# Side-chain review of a minibinder against a Halobacteriales protein

The target is a pyridoxamine 5'-phosphate oxidase family protein from Halobacteriales. Its site spans helices, loops and a strand, and combines hydrophobic side chains and accessible backbone groups with many acidic residues.

Target sequence: MGDTDSHRLDDDALDAVLSTGGVGVLAFASGADDPPHSVPVSYGYDAETESLFFRLAVGGDSTKAELLDAPATFTVYREGEDGYESVVAQGQLESIAEEDVDPSVLDGLSRVDIPLFDAFERDTREIQFEFVRLDAADATGKRTLE

Starting binder, a helical design of 90 residues: SFEEERRRLKEEVKRRSREALDEVRREIEELMEKAKRGEATEEEVDRLFQDFLGIWVYILKYFDKDEELIRRSEELNKMFLELLAAVRRQ

Computed backbone of the complex, before any changes:
């Protein structure tokens, strides 16, 4: 029973979980009387820069400044052979700057799901999209045995 | 046939991708002219860059073997770096 406690992922295992891509949950702090705002999001990851990438909607009820001002938590989990592996990363979201784009970052970004026609219908959309990053250098992972 | 229709759609999306890159190029050139007059902002450059980045990432994901689209995208990124430098020198 005690030998089935969860174990912390080392850096290689953590990178492996994040490199799978897919969907996780991005949560934003709210006021003291409100639950956090949480959304499922497609994400990408670049192990070289230890960065997570997202494409977020701006312009509806959310402004770019509001998205970049609030601290966020990203959580993802996967079913493994012997149980579940999870990763949590926290911090401030930052817009991806022109100077920051290189081949590794682009590869990580390419794992983010982008609907075909959203990319090309810029003039008719009420909602714009912002590519953002979250520093994952301090991310933690756990393995939970069943 | 379903296969012929799918092929036509893919070719149309590739054509639209080329048009989108051409449109971004014209917008970069317009912002560069504004920057020469001291009338451009970093916010304008960043907004256009985010639109471009969506197109670029889409090309990398779905047209990753089209060397011409990749080359054009990389050229625009270099133009964005030049544009940003020009705006910061205003």
């Amino acid at each position: 029973m005690g030998d089935t406690d969860s174990h912390r992922l080392d850096d290689d295992a953590l990178d492996a979980v994040l490199s799978t891509g897919g969907v996780g949950v991005l949560a934003f702090a709210s006021g003291a009387d409100d639950p956090p705002h949480s959304v499922p999001v497609s994400y990408g990851y670049d192990a070289e820069t230890e960065s997570l990438f997202f494409r977020l909607a701006v312009g509806g009820d959310s402004t770019k400044a509001e998205l970049l001002d609030a601290p966020a938590t990203f959580t993802v989990y996967r079913e493994g052979e012997d149980g579940y592996e999870s990763v949590v990363a926290q911090g401030q979201l930052e817009s991806i700057a022109e100077e920051d784009v290189d081949p590794s970052v682009l590869d990580g970004l390419s794992r983010v799901d982008i609907p075909l026609f959203d990319a090309f219908e810029r003039d008719t959309r009420e909602i714009q999209f912002e590519f953002v990053r979250l520093d994952a250098a301090d991310a933690t992972g756990k393995r939970t045995l069943e | 046939s379903f296969e012929e229709e799918r092929r036509r759609l893919k070719e149309e999306v590739k054509r639209r991708s080329r048009e989108a890159l051409d449109e971004v190029r014209r917008e970069i050139e317009e912002l560069m002219e504004k920057a020469k007059r001291g009338e451009a902002t970093e916010e304008e450059v960043d907004r256009l860059f985010q639109d471009f980045l969506g197109i670029w990432v889409y090309i990398l994901k779905y047209f990753d073997k089209d060397e011409e689209l990749i080359r054009r995208s990389e050229e625009l990124n270099k133009m964005f770096l030049e544009l940003l430098a020009a705006v910061r020198r205003q």

All structures and binding effects described here come from computation, and none is measured in a laboratory. Each mutant is built on the running best and compared with it. Target residues are labelled as such, and all others belong to the binder.

## 1. E27M

Set against the starting design, E27M is predicted to bind far more weakly. E27, on helix 1, forms a salt bridge with target R122. Methionine has no charge to offer, which may explain why the mutant cannot be placed reliably on the target. The start remains the running best.

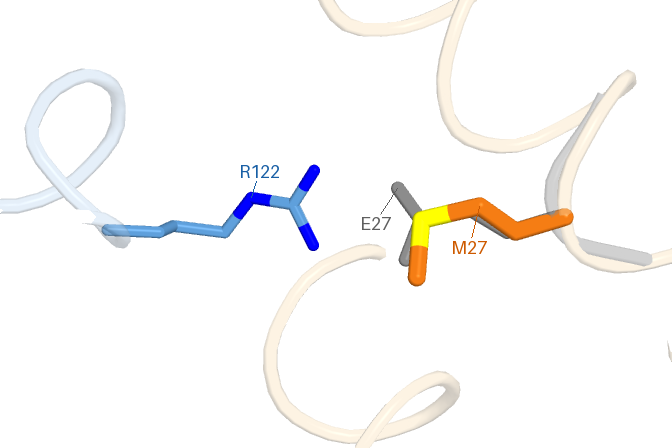
E27M overlaid on the earlier pose beside target R122, with the old side chain gray, the new one orange and target residues blue. Throughout, dashed lines are the polar contacts of just the one model drawn; only those that persist from model to model count as bonds in the text.

## 2. F49I/V57I

For F49I/V57I, predicted binding deteriorates sharply. On helix 2, F49 rests against target E98 and V101, and V57 against target L109, S110 and I114. The mutant gives up an aromatic ring at one position and adds bulk at the other, and no dependable complex emerges. Either mutation could be responsible.

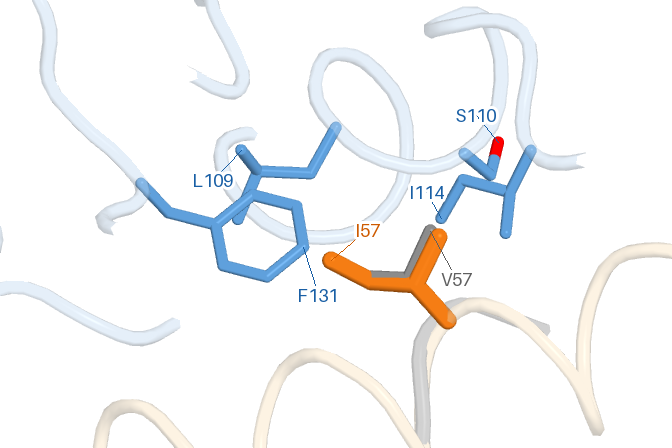
V57I with target L109, S110, I114 and F131.

## 3. Q50F

With Q50F, the computed consequence is much weaker binding. Q50, on helix 2, hydrogen-bonds to the backbone of target I96 and F131. Phenylalanine cannot make these bonds and only grazes that region, which suggests that the glutamine amide is an important anchor.

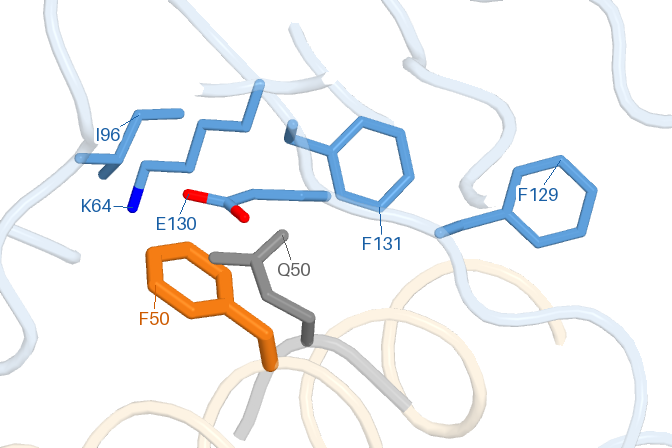
Q50F with target K64, I96, F129, E130 and F131.

## 4. Y62L

The Y62L mutant looks like a large step backward in the predictions. Y62, on helix 2, only brushes target D113 and I114, yet leucine leaves the binder without a convincing docked position. Such light contacts do not explain a loss this large.

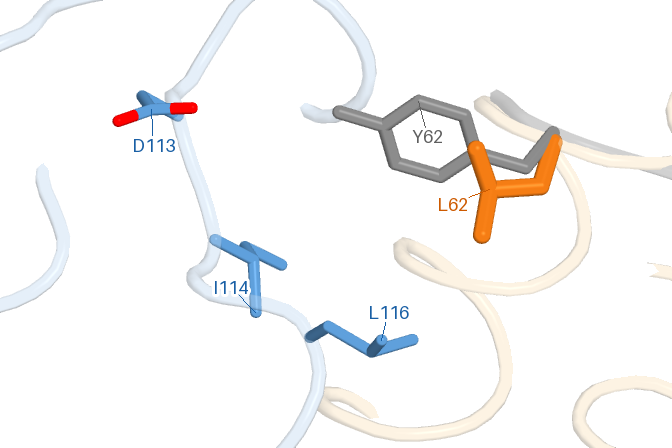
Y62L overlaid on the earlier pose, with target D113, I114 and L116.

## 5. V13A/A20Q

Compared with the running best, V13A/A20Q is superior in modelled binding. On helix 1, the smaller A13 meets target F120, where valine meets target L116. Position 20 trades its contact with target F120 for hydrogen bonds to target R122 and the backbone of target A119. Nearby, R16 gains a salt bridge with target D123.

The helix plausibly settles into a better fit, although neither mutation can be credited alone. Both are carried forward.

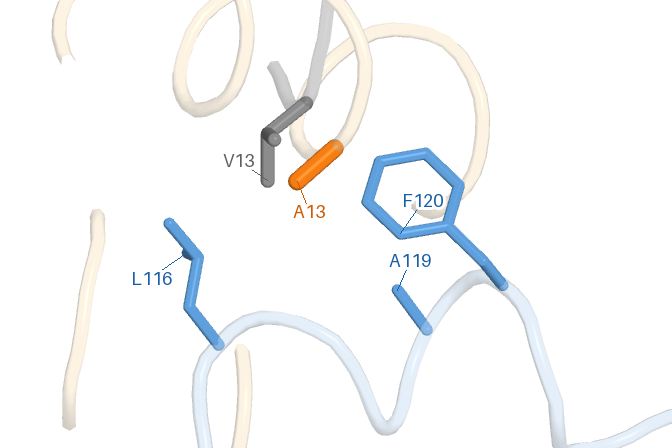
V13A with target L116, A119 and F120.

## 6. L53V

For L53V, binding is expected to fall steeply. L53, in the middle of helix 2, sits against target L109 and F131, while valine scarcely reaches the former. The shorter side chain probably leaves this hydrophobic patch underfilled. Q20 also loses its hold on target A119 and R122.

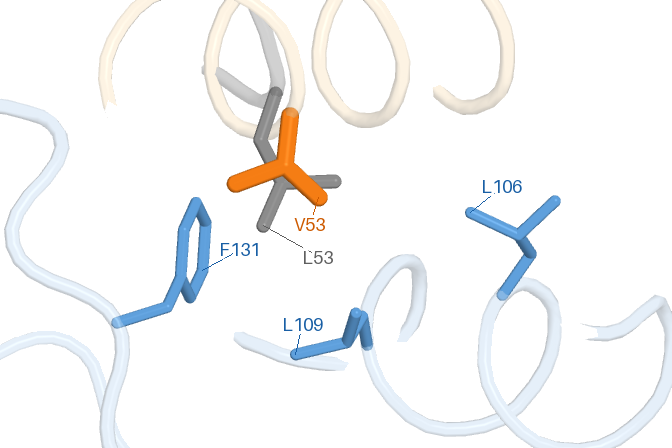
L53V with target L106, L109 and F131.

## 7. Q50Y

The predicted effect of Q50Y is a severe loss of binding. Tyrosine keeps glutamine's contacts with target I96 and E130 and adds target F131, so the local contacts do not account for the result. Q20, however, loses target A119 and R122, hinting that a bulky ring at position 50 disturbs the fit elsewhere.

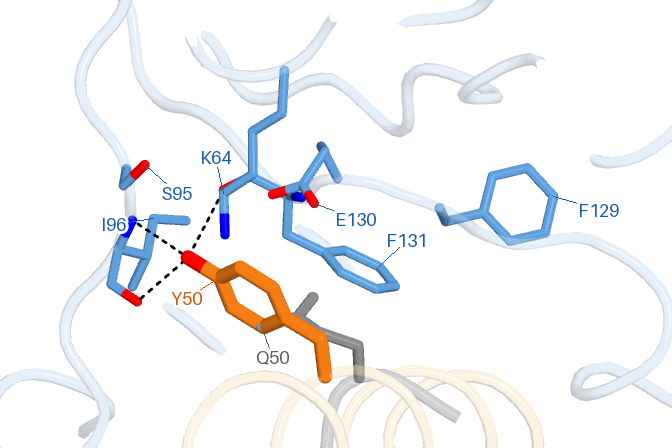
Q50Y with target K64, S95, I96, F129, E130 and F131.

## 8. F80V

F80V looks like an improvement in computed binding. F80, on helix 3, has no lasting contact with the target, and valine only skims target E98. Elsewhere, F49 gains contact with target A97, and D46 forms a salt bridge with target K64. The benefit may be indirect, with reduced bulk letting helix 2 seat better. F80V joins the running best.

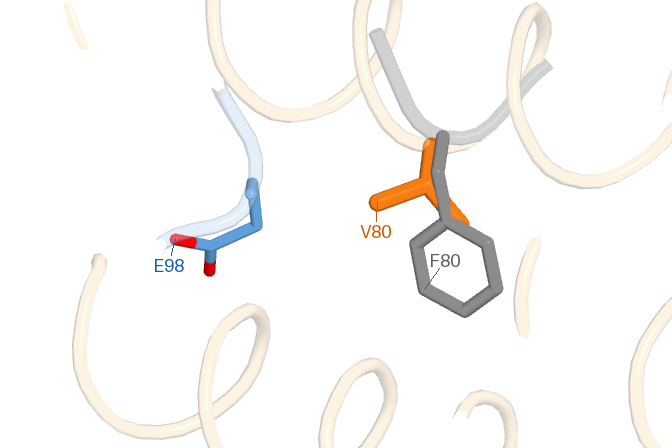
F80V with target E98.

## 9. I55E/K61R

Against the running best, I55E/K61R is predicted to be far inferior. On helix 2, I55 leans on target R122, while K61 hydrogen-bonds to the backbone of target S110 and V112. The mutant yields no trustworthy binding arrangement. The new charge at 55 or the larger head group at 61 could be the cause.

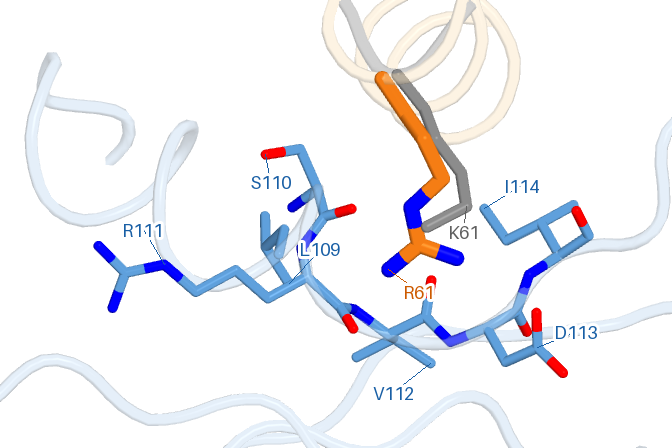
K61R overlaid on the earlier pose, with target residues L109 through I114.

## 10. R47N/L84K

For R47N/L84K, predicted binding stays about the same. Position 47, on helix 2, has no stable target partner before or after. On helix 3, K84 keeps leucine's contact with target E98 and adds a salt bridge to it, but the bridges from R88 to target E99 and from D46 to target K64 disappear. Gains and losses may cancel, and neither mutation is kept.

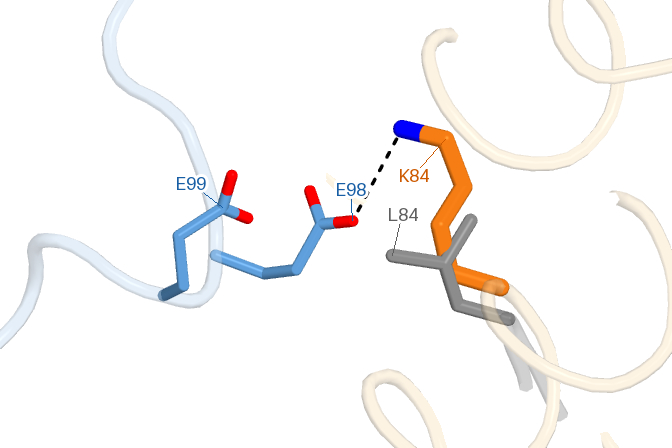
L84K with target E98 and E99.

## 11. R47N

With R47N alone, modelled binding holds. Neither arginine nor asparagine engages the target steadily in this background. The result suggests that L84K is also roughly neutral in the preceding pair. R47 stays.

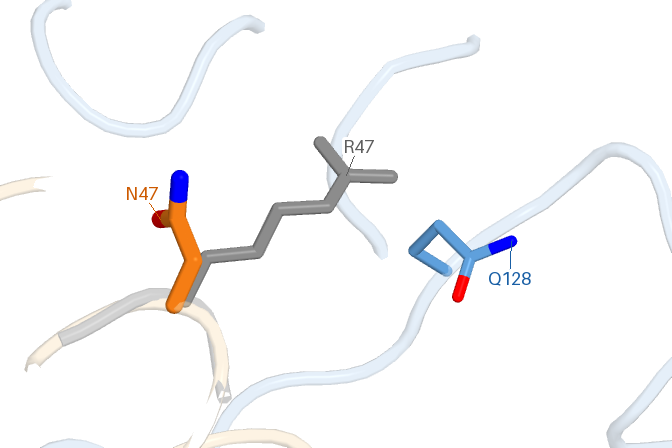
R47N with target Q128.

## 12. K61N

K61N looks like a step forward for predicted binding. Asparagine gives up lysine's packing against target D113 and I114, but keeps the hydrogen bonds to the backbone of target S110 and V112 and adds one to that of target I114. An amide can both donate and accept hydrogen bonds, which probably suits this stretch of backbone. R47 also engages target Q128 and F129. K61N is carried forward.

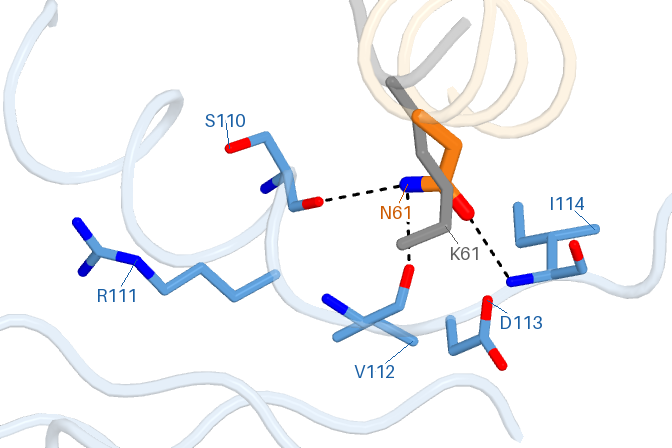
K61N with target residues S110 through I114.

## 13. N61D

Set beside the running best, N61D is computed to bind far worse. Aspartate retains the bond to the backbone of target I114 but loses those to target S110 and V112, and it brings a negative charge close to target D113. Since the side chain's shape hardly changes, the missing donor and the repulsion are the likely causes.

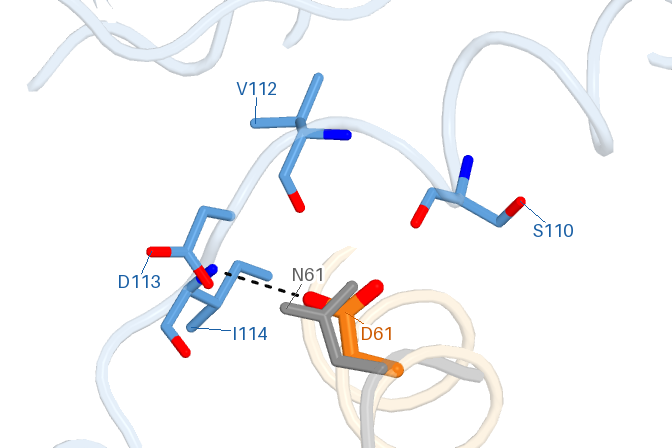
N61D with target S110, V112, D113 and I114.

## 14. V45R/Q50I

For V45R/Q50I, expected binding drops greatly. V45, on helix 2, makes only glancing contact with target E98, whereas Q50 bonds to the backbone of target I96 and F131. The mutant has no reliable placement. Losing the amide would fit the other results at position 50, although V45R may contribute.

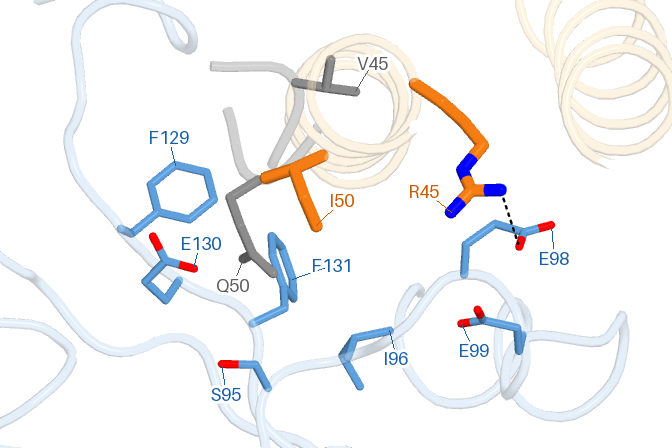
V45R/Q50I with target S95, I96, E98, E99 and F129 through F131.

## 15. I55K

The modelled consequence of I55K is much poorer binding. Isoleucine lies against target R122, but lysine finds no steady partner. The binder shifts, separating L9 from target L116, R16 from target D123 and Q20 from target A119. Repulsion from the arginine is possible, but the loss with I55E/K61R is also compatible with a broader need for a nonpolar side chain here.

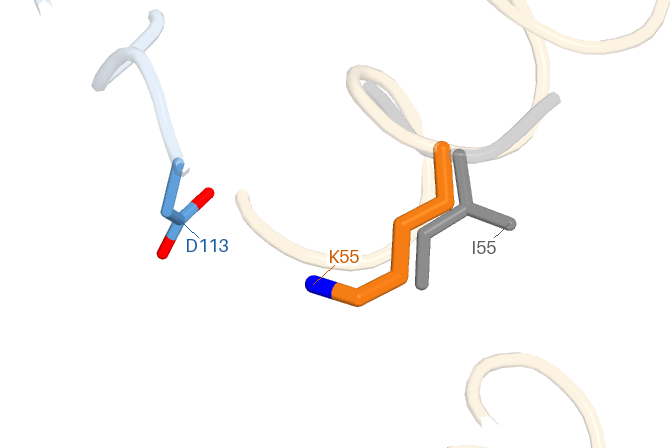
I55K with target D113, the old binder overlaid on the new pose.

## 16. R16K/V57I

In the predictions, R16K/V57I looks like a wash. K16 preserves the salt bridge with target D123 and also touches target A119. I57 keeps valine's hydrophobic partners and adds target S110. This tolerance points toward F49I as the problem in F49I/V57I, though the backgrounds differ. Neither mutation is retained.

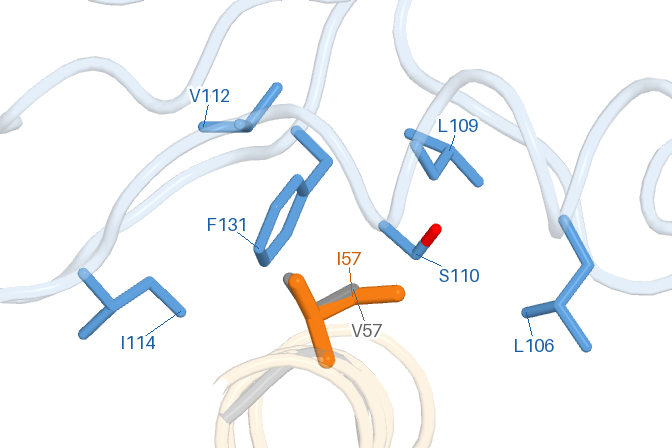
V57I with target L106, L109, S110, V112, I114 and F131.

## 17. F49Y

F49Y and the running best are about level in computed binding. Tyrosine still covers target E98 and V101 but lets go of target I96 and A97. Q50 and L53 also lose contact with target I96. Keeping an aromatic ring may be what matters most, and F49 stays.

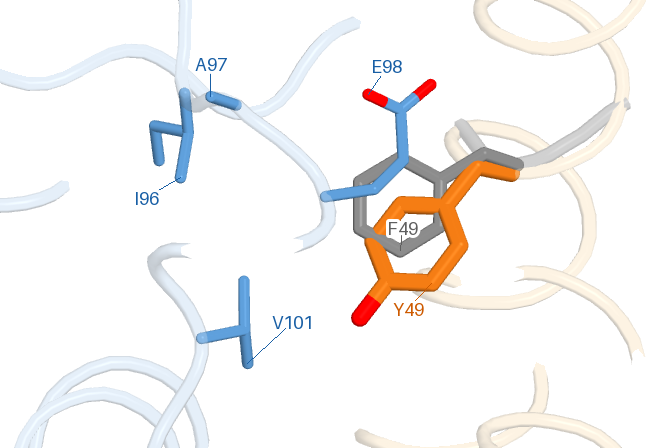
F49Y with target I96, A97, E98 and V101.

## 18. E12H

For E12H, binding is predicted to remain essentially unchanged. Both side chains at this helix 1 position lie against target F120, so the contact seems not to need a negative charge. E12 is kept.

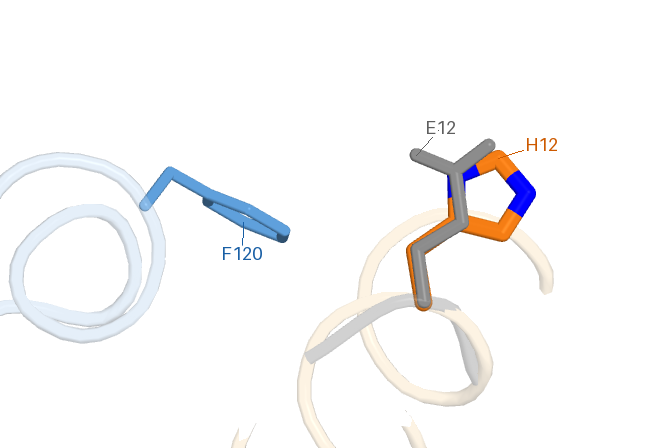
E12H with target F120.

## 19. D46N

With D46N, modelled binding holds steady. D46, on helix 2, makes a backbone hydrogen bond to target E98 while placing a like charge near it. Asparagine removes both, and N77 picks up a hydrogen bond to the same target residue. These changes may offset one another, and D46 remains.

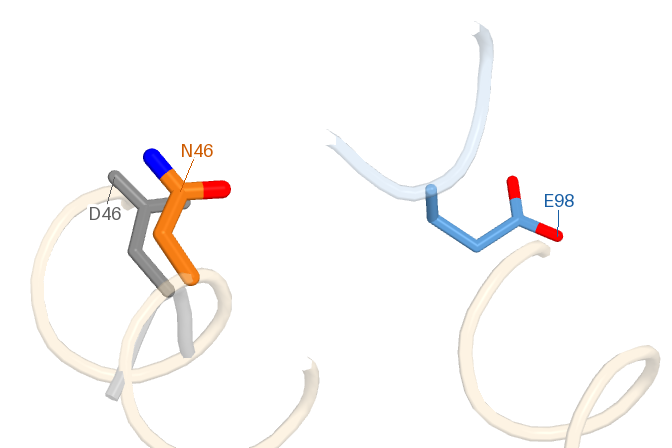
D46N with target E98.

## The best design and what the target favors

The best design overall is V13A/A20Q/K61N/F80V, which is predicted to bind far better than the start.

Final sequence: SFEEERRRLKEEAKRRSREQLDEVRREIEELMEKAKRGEATEEEVDRLFQDFLGIWVYILNYFDKDEELIRRSEELNKMVLELLAAVRRQ

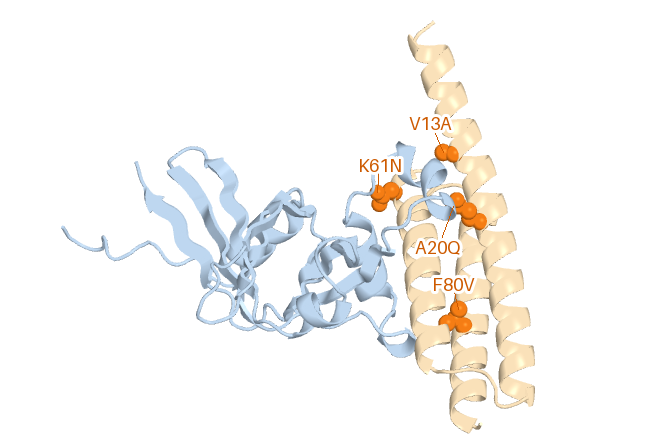
The whole final complex, with the target pale blue, the binder pale orange and side chains that differ from the start as orange spheres.

The predictions favor a hydrophobic face on helix 2 at the center of the interface. They support an aromatic ring at 49 against target E98 and V101, leucine's reach at 53 toward target L109 and F131, a nonpolar residue at 55, and valine or isoleucine at 57. W56, Y58 and L60 extend this face, but are not varied here.

Around that center, they favor neutral polar groups that bond to the target's backbone. Q50 pairs with target I96 and F131, and N61 with target S110, V112 and I114. In the final model, Y62 also bonds to the backbone of target I114 and L116.

On helix 1, A13 and Q20 are favored as a pair beside target A119, F120 and R122. On helix 3, valine is preferred to phenylalanine at 80, and L81, L84 and R88 meet the acidic patch at target E98 and E99. Positions 12, 16, 46, 47 and 84 tolerate the substitutions tried, with no clear predicted gain.

The predictions argue against replacing Q50, shortening L53, putting a charge at 55 or placing an acid at 61 beside target D113. They also disfavor E27M and Y62L, both tried in the starting design.